Changing a nanobody against an NAD(P)-binding protein

The target is an NAD(P)-binding protein from Pleosporomycetidae.

Target sequence: MASTSDFDAKSASPKIILVTGANRGLGNAITHALASAYPQHTYILGIRTLSSSTTALTDLRAAFPDTTFSAIELDVSSDASIAAAAAHLTATYPHLDVLVNNAGIATRAQPGQDAWREQCNRVLDVNCTAVGAVTWAFMPLLKAGGEPQVINLSSARASMHLQTTAQLPPTASIPYSVSKTALNVLMLELAKLEPGVLFQAVLTVLWRQSPGHCRTALNGFTGKKEPLDGAEVVVRLVGDEGERWGQGFWEFEDGEVRRVAW

Starting nanobody, numbered sequentially along its chain: QVQLAETGGGLVQPGGARTLSCAASESIDSFLSLGWYRQAPGKPRELVAEIVNGDYTFYGDSLKGRFTISRDNAANTVNLQMNNLAPEDTALYYCNALKDDYYPPNDYWGQGTQVTVSS

Predicted complex (target, then binder):
């Protein structure tokens, strides 16, 4: 359920927002939630294979007929694709206000399996290395904007605090967990290089056991979060709340944005 | 609770083809990874094919070219097309889905569907 009435969203100055991996799944849901809250903004869908963008664009334009949507081919694993996208955006737009690094992958893999090195390198490439390459390629556009923001889609599994203090079960995808921790460190280092850019990491996996009922919940309860709750943290950070809270690692839980320990 | 249901198994002649289908109880777009695994008697479970965000695909050794994984968002299924089947392809085939899940389980498995290649 989108929670848009708490913001004075329709009075906000227009922004130009790029969401990577936006043709389906969470990236599309984030774009949809942002357009619902901020119909005045321009949304650019970064899509690995541009021919796959037709349904996403058609659906978004039907839902939000007065909102500007466009798509651009962006394969975050290809430096040539990144450079072409940066050149296209530079030729088309005066700046970029928000970059949402949502493109990401996971595979089932653990050490000792035949494809371990290949799968680990591929996940790290997309989830970490590529985010660095994309963010840096678009940095001139971001810096041309007044209040540039970069939002990275991370995971609870990226938190060293949660890994050491919570009863997180073994993961089916060690490379995913490693890549999201690496992404958080990458973000913190890029923030030092570009102090004029607001960098945020978000956690979008939202199923939680209730406190005090962990074993009972494991016997049959699932989390109570709606599918769009993962997008709501991004909606809140793009609005005025992002500037208010500063840089951090964030989740949306129990109707509010909360800080997650690194 | 995520549920996965495999269909399409059965008896097939050597050199034959078969399509397995896995229906999910929630949108297949909600998963980080969707895949097929197989287990022959007395052998460990092994990757057959996996499709992830951005439609990257991965295949077990020597299966690429014979086997193809795909999404069908309209049917909400992940499908495995298997061609040129041989007796060594006889196995119980499982659907798997991986979520970035704070709670257990991190991944989900179907009950499996048997494919038997006979002479």
């Amino acid at each position: 359920m989108a929670s848009t009435s708490d913001f004075d969203a329709k009075s906000a100055s227009p922004k130009i927002i790029l969401v990577t991996g936006a043709n389906r799944g969470l990236g599309n849901a984030i774009t949809h939630a942002l357009a619902s809250a901020y119909p005045q903004h321009t949304y650019i869908l970064g899509i690995r294979t541009l021919s796959s963008s037709t349904t996403a664009l058609t659906d978004l334009r039907a839902a939000f007929p007065d909102t500007t949507f466009s798509a651009i081919e962006l394969d975050v694993s290809s430096d040539a694709s990144i450079a072409a996208a940066a050149a296209h955006l530079t030729a088309t737009y005066p700046h970029l206000d928000v970059l949402v690094n949502n493109a990401g992958i996971a595979t089932r893999a653990q050490p000792g399996q035949d494809a371990w090195r290949e799968q680990c390198n591929r996940v790290l490439d997309v989830n970490c290395t590529a985010v660095g390459a994309v963010t840096w390629a678009f940095m001139p556009l971001l810096k041309a904007g007044g209040e540039p923001q970069v939002i990275n889609l991370s995971s609870a599994r990226a938190s060293m605090h949660l890994q050491t203090t919570a009863q997180l079960p073994p993961t089916a995808s060690i490379p995913y967990s490693v890549s999201k921790t690496a992404l958080n460190v990458l973000m913190l280092e890029l923030a030092k290089l570009e102090p004029g850019v607001l960098f945020q990491a978000v956690l979008t996996v939202l199923w939680r056991q209730s406190p005090g009922h962990c074993r009972t919940a494991l016997n049959g309860f699932t989390g109570k979060k709606e599918p769009l709750d993962g997008a709501e943290v991004v909606v809140r950070l793009v609005g005025d709340e992002g500037e208010r809270w500063g840089q951090g690692f964030w989740e949306f839980e129990d109707g509010e944005v909360r800080r997650v320990a690194w | 609770q995520v549920q996965l249901a495999e269909t399409g198994g059965g008896l097939v002649q050597p050199g034959g083809a078969r399509t397995l289908s896995c229906a999910a109880s929630e949108s297949i777009d909600s998963f980080l990874s969707l895949g097929w695994y197989r287990q022959a008697p007395g052998k460990p479970r092994e990757l057959v094919a996996e499709i992830v965000n951005g439609d990257y695909t991965f295949y077990g050794d020597s299966l690429k070219g014979r086997f193809t994984i795909s999404r069908d968002n309209a049917a909400n299924t992940v499908n495995l097309q298997m061609n040129n089947l041989a007796p060594e392809d006889t196995a119980l085939y499982y659907c798997n889905a991986l979520k970035d899940d704070y709670y257990p389980p991190n991944d989900y498995w179907g009950q499996g569907t048997q494919v038997t290649v006979s002479s």

All structures here are modeled, so read every effect on binding as a prediction rather than a measurement.

Round 1. What does Y56L do in the binder's CDR2 loop?

Result: Predicted binding is essentially unchanged. Tyr56 hydrogen-bonds to the target's Asp75 and Ser77 and rests against its Arg48 and Ile105. Leucine has no hydroxyl and keeps only the Arg48 contact, which suggests that those hydrogen bonds add little. The starting design remains the baseline.

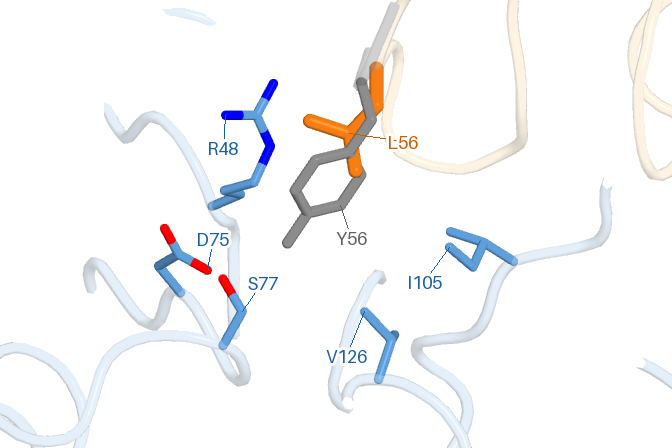
Y56L near target Arg48, Asp75, Ser77 and Ile105, with the old side chain gray, the new one orange and target residues blue. These views use one predicted model apiece and draw its polar contacts as dashes; a bond that most other predictions lack is treated as absent in the text.

Round 2. How does L98S, in CDR3, affect the binder?

Result: Predicted binding is greatly reduced, and Leu98 stays. The leucine lies against the target loop of Ala106, Thr107 and Arg108. With serine, the binder has no reliable placement on the target, probably because a small polar side chain cannot replace that nonpolar packing.

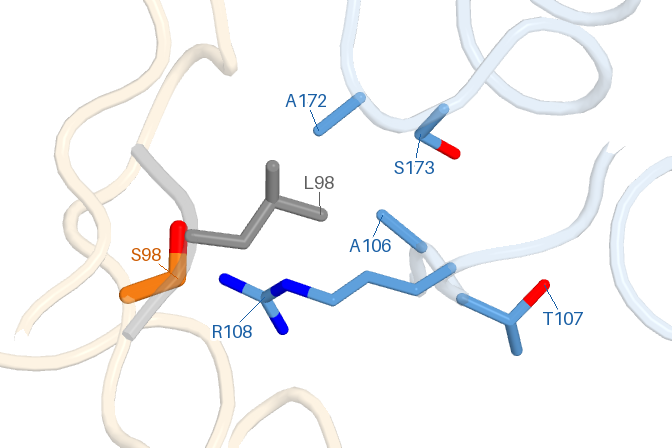
L98S beside target Ala106, Thr107 and Arg108.

Round 3. What happens with E50L in CDR2?

Result: This variant is expected to be a far weaker binder and is dropped. Binder Glu50 sits against target Thr107 and hydrogen-bonds to the backbone of target Arg108. Leucine's side chain cannot accept that bond, which may be why no dependable binding arrangement emerges.

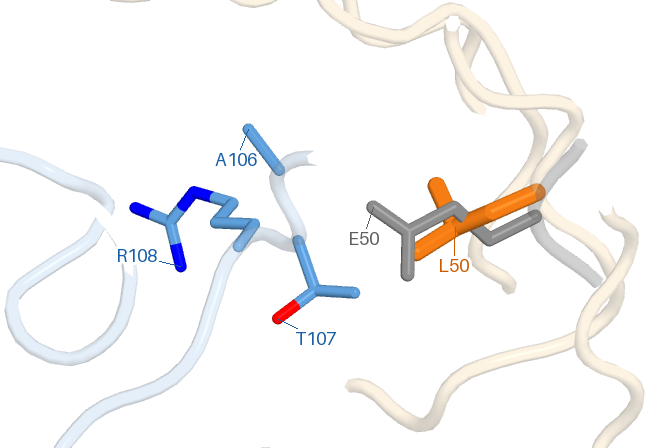
E50L beside target Ala106, Thr107 and Arg108.

Round 4. What comes of L32M+N53H+N96F, one change in each CDR?

Result: Predicted binding is improved, and this design becomes the baseline. In the binder, Met32 meets target Ala106 and Tyr176 as leucine did. His53 gives up asparagine's hydrogen bond to the backbone of target Gly104 and only brushes that area. Phe96 packs against target Arg108, which Asn96 hardly reached.

An aromatic ring suits arginine's flat, charged end, but no single change can be credited here. The binder also shifts: its Tyr37 gains hydrogen bonds to target Arg108 and Gln113, and its Glu50 to target Gln119. Meanwhile, it loses the salt bridge from its Asp55 to target Arg24 and hydrogen bonds to target Asp75 and Ser155.

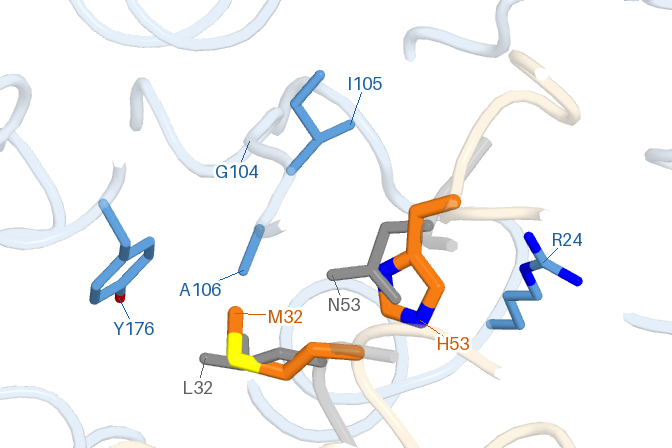
L32M+N53H with target Arg24, Gly104, Ile105, Ala106 and Tyr176.

Round 5. How does Y103L fare in CDR3?

Result: Predicted binding stays about the same, so the baseline stands. Leucine trades tyrosine's contact with target Lys225 for one with target Trp207, and binder His53 settles against target Arg24. The gains and losses may simply balance.

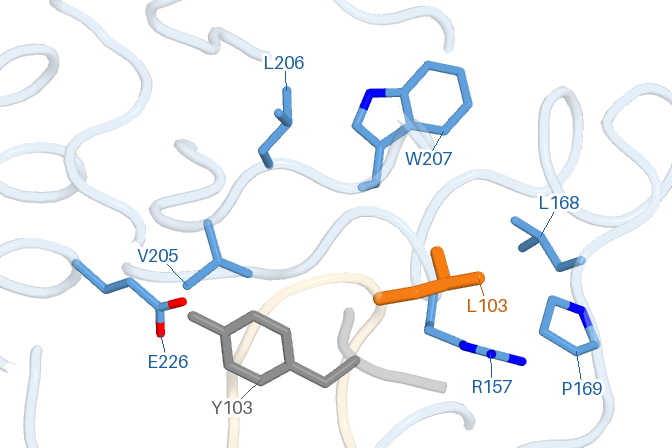
Y103L among target Arg157, Leu168, Val205 and Trp207.

Round 6. What is the effect of N106W in CDR3?

Result: The change is predicted to diminish binding and is not kept. Asn106 only grazes target Ala172, whereas tryptophan lies against both it and target Thr171. Elsewhere, links to target Arg24 and Asp75 return, but the binder's Tyr37 and Asp61 lose hydrogen bonds to target Gln113 and Asp114. The bulky ring may gain local contact at the expense of the framework's fit.

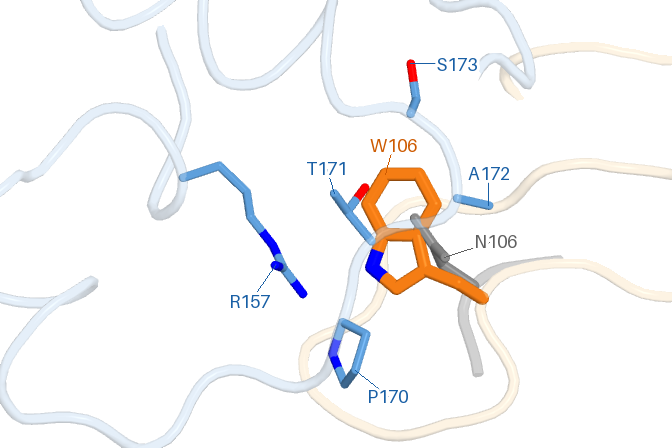
N106W beside target Thr171, Ala172 and Ser173.

Round 7. What follows from F58T+N106S+D107Q, spanning CDR2 and CDR3?

Result: The variant is predicted to bind much more weakly and is set aside. Binder Phe58 covers target Thr107, Glu118, Gln119 and Arg122, while threonine finds no lasting contact. Neutral Gln107 loses aspartate's salt bridge to target Arg108. The binder sits differently, with its Ser106 hydrogen-bonding to target Arg157 and its Gln107 to the backbone of target Pro170 and Thr171. These bonds apparently cannot repay the losses, though the changes are not tested separately.

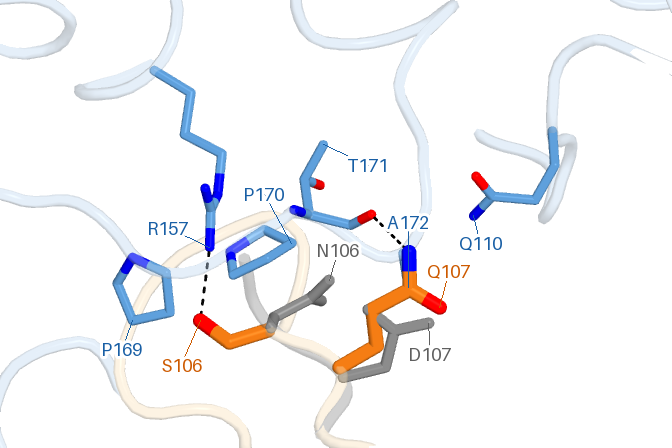
N106S+D107Q near target Arg157, Pro170, Thr171 and Ala172, with the old binder superimposed on the new pose.

Round 8. What does E26M+Y56M+D101F do across the three CDRs?

Result: There is no clear change in predicted binding, and the baseline is retained. Binder position 26 makes no stable contact with either side chain. Met56 keeps the packing against target Ile105 and Arg122 but loses the hydrogen bond to target Ser77, and Phe101 reaches target Tyr176 where aspartate had no regular partner. As in round 1, the binder's Tyr56 hydroxyl looks dispensable.

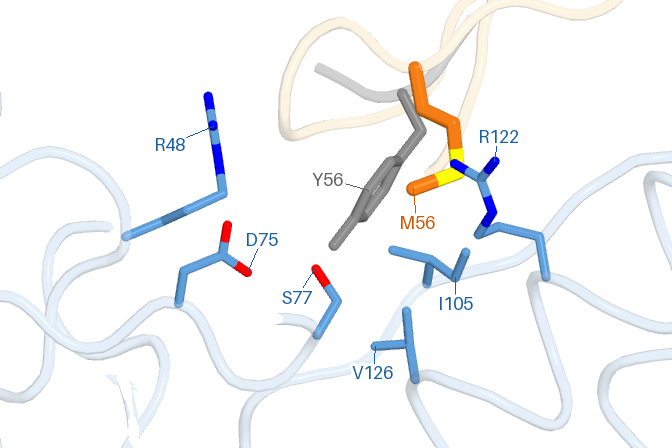
Y56M among target Ser77, Ile105, Arg122 and Val126.

Round 9. How does the binder respond to Y103T in CDR3?

Result: Predicted binding is about unchanged, and Tyr103 stays. The smaller threonine gives up target Lys225 and just skims target Leu206. Together with round 5, this suggests that the interface depends little on a ring here.

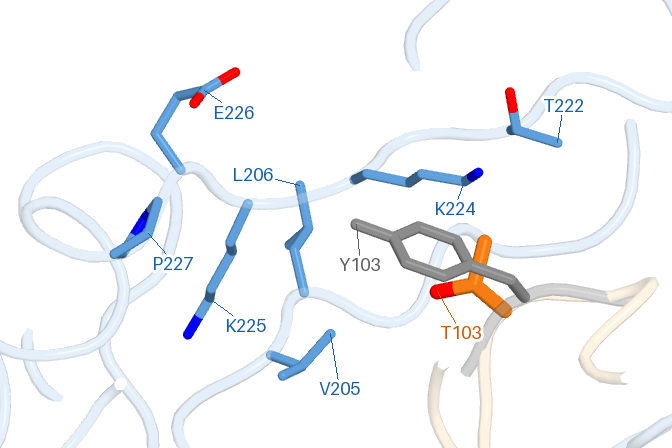
Y103T near target Val205, Leu206 and Lys225.

Round 10. What happens with D101Y in the same loop?

Result: A weaker binder is expected, so the change is dropped. Asp101 has no lasting target contact, and tyrosine makes only a glancing one with target Pro227. The contacts do not explain the decline.

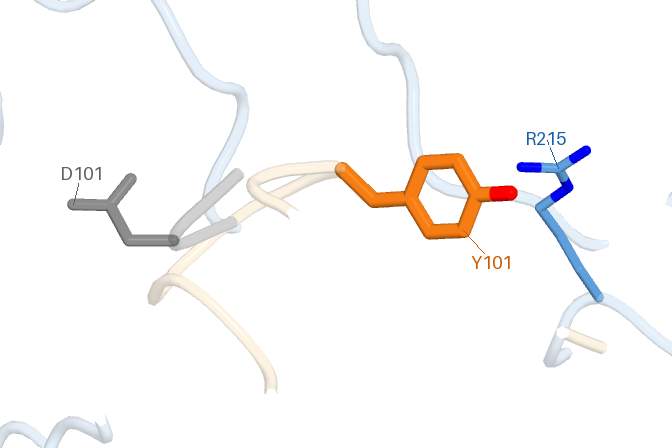
D101Y with target Arg215, the old binder superimposed on the new pose.

Round 11. What comes of E50R+F58W+D100M in CDR2 and CDR3?

Result: Predicted binding is sharply reduced, and the baseline holds. In the baseline, the binder's Glu50 hydrogen-bonds to target Arg108 and Gln119, its Phe58 packs nearby, and its Asp100 touches target Val205. The variant cannot be placed reliably. Putting a positive charge near target Arg108 is a plausible cause, but the other changes may contribute.

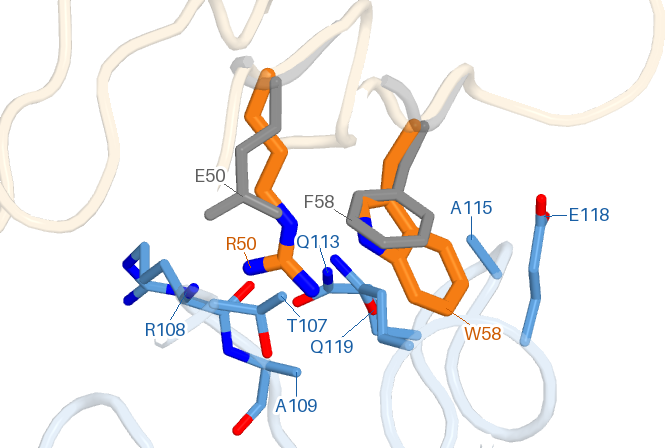
E50R+F58W near target Thr107, Arg108, Glu118 and Gln119, with the variant superimposed on the earlier pose.

Round 12. How does V52T+F58Y+Y102F, in CDR2 and CDR3, fare?

Result: This combination is predicted to bind more weakly and is not adopted. In the binder, Thr52 still meets target Ile105, and Phe102 moves from target Leu206 to Ala156 and Trp207. Tyr58 keeps target Thr107 and Arg122 but loses Glu118 and Gln119. Hydrogen bonds to target Gln113 and Asp114 also go, despite new links to target Arg24, Arg48 and Asp75. The added hydroxyls may suit these CDR2 packing sites poorly, though neither is tested alone.

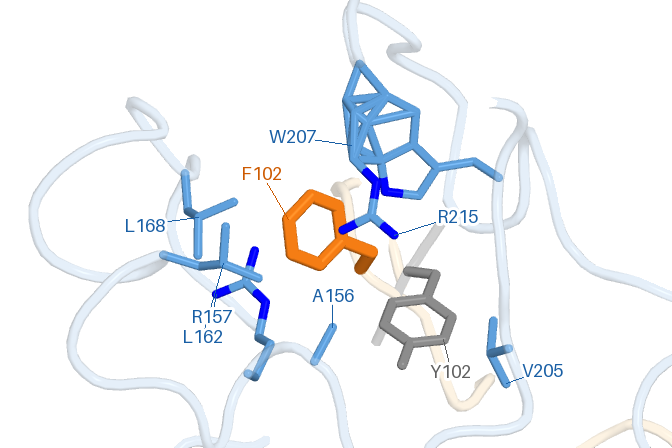
Y102F near target Ala156, Val205 and Trp207.

Round 13. What is the effect of F58S+Y102F+P104Y in the same two loops?

Result: These changes are predicted to diminish binding greatly, and none is kept. Binder Ser58 hydrogen-bonds to target Arg122 but gives up the ring's broad packing. Binder Phe102 meets target Trp207 instead of Leu206, and Tyr104, like proline, scarcely reaches target Pro169. Losing the binder's Phe58 ring is a likely cause, since round 7 also removes it, but neither round isolates it.

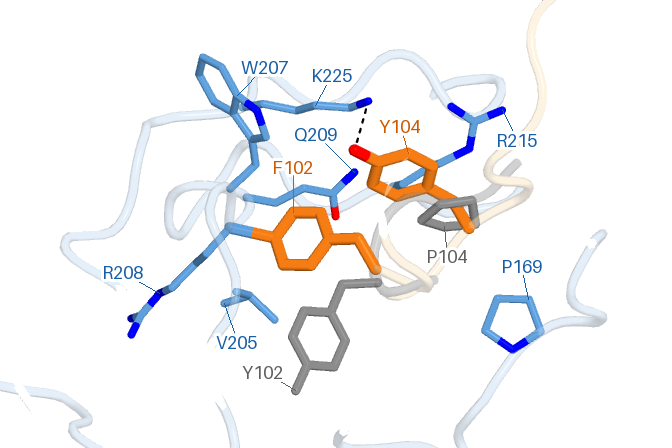
Y102F+P104Y near target Pro169, Val205 and Trp207.

Round 14. What does E50M do in CDR2?

Result: The variant is expected to be a much weaker binder, so Glu50 stays. Methionine is flexible and near glutamate in size, yet yields no trustworthy placement. As with leucine, the missing feature is probably the carboxylate, which in the baseline accepts hydrogen bonds from the target's Arg108 backbone and Gln119.

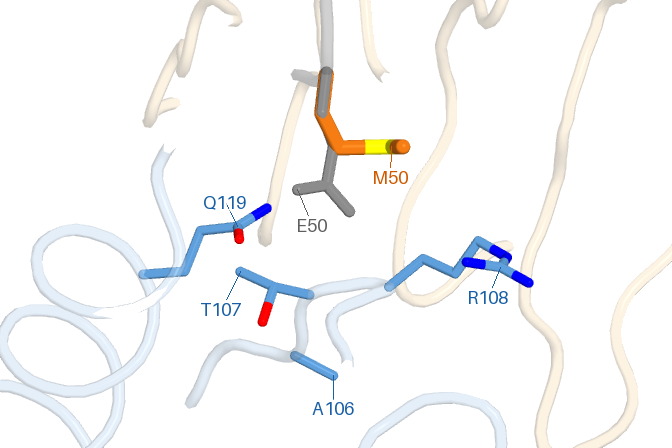
E50M near target Thr107, Arg108 and Gln119, with the variant superimposed on the earlier pose.

Round 15. What happens with H53D in CDR2?

Result: The change is predicted to boost binding and joins the baseline. His53 only brushes target Arg24, Gly104 and Ile105, whereas aspartate forms a salt bridge with Arg24. This is the only change, so the new charge pairing is the likely reason.

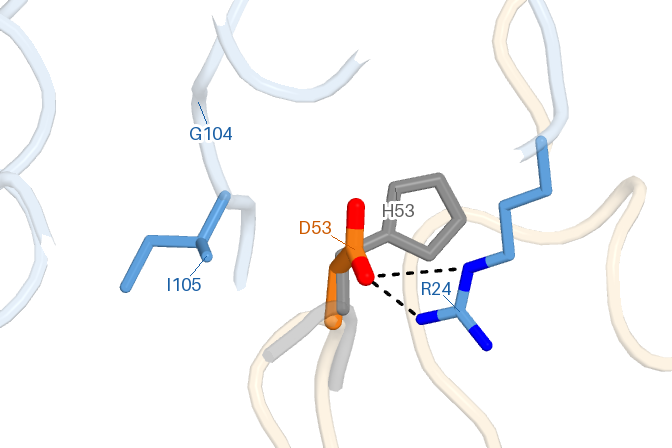
H53D beside target Arg24, Gly104 and Ile105.

The best design is the round 15 variant, which carries L32M+N53D+N96F relative to the start and is predicted to bind far more tightly than the starting nanobody.

Final sequence: QVQLAETGGGLVQPGGARTLSCAASESIDSFMSLGWYRQAPGKPRELVAEIVDGDYTFYGDSLKGRFTISRDNAANTVNLQMNNLAPEDTALYYCFALKDDYYPPNDYWGQGTQVTVSS

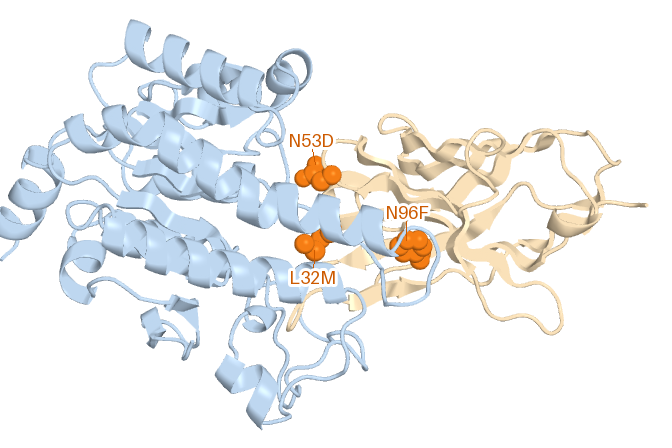
The final complex, with the target pale blue, the binder pale orange and the side chains of L32M+N53D+N96F as orange spheres.

The predictions favor a binder that surrounds the target loop from Ile105 to Arg108. Single changes give the clearest guidance: keep the binder's Glu50 for its hydrogen bonds and Leu98 for nonpolar packing, and place an acidic Asp53 opposite target Arg24. Combined changes point less directly to the binder's aromatic Phe58 against the target helix at Glu118 to Arg122, and to its Phe96 and acidic Asp107 around target Arg108. Binder Met32 arrives with Phe96, so its own contribution is unknown.

Binder positions 56 and 103 tolerate the replacements tried. The predictions argue against nonpolar side chains at binder position 50, small polar ones at 98 and probably 58, tryptophan at 106 and tyrosine at 101. They favor preserving the packing and charge pairing around the target loop over adding contacts elsewhere.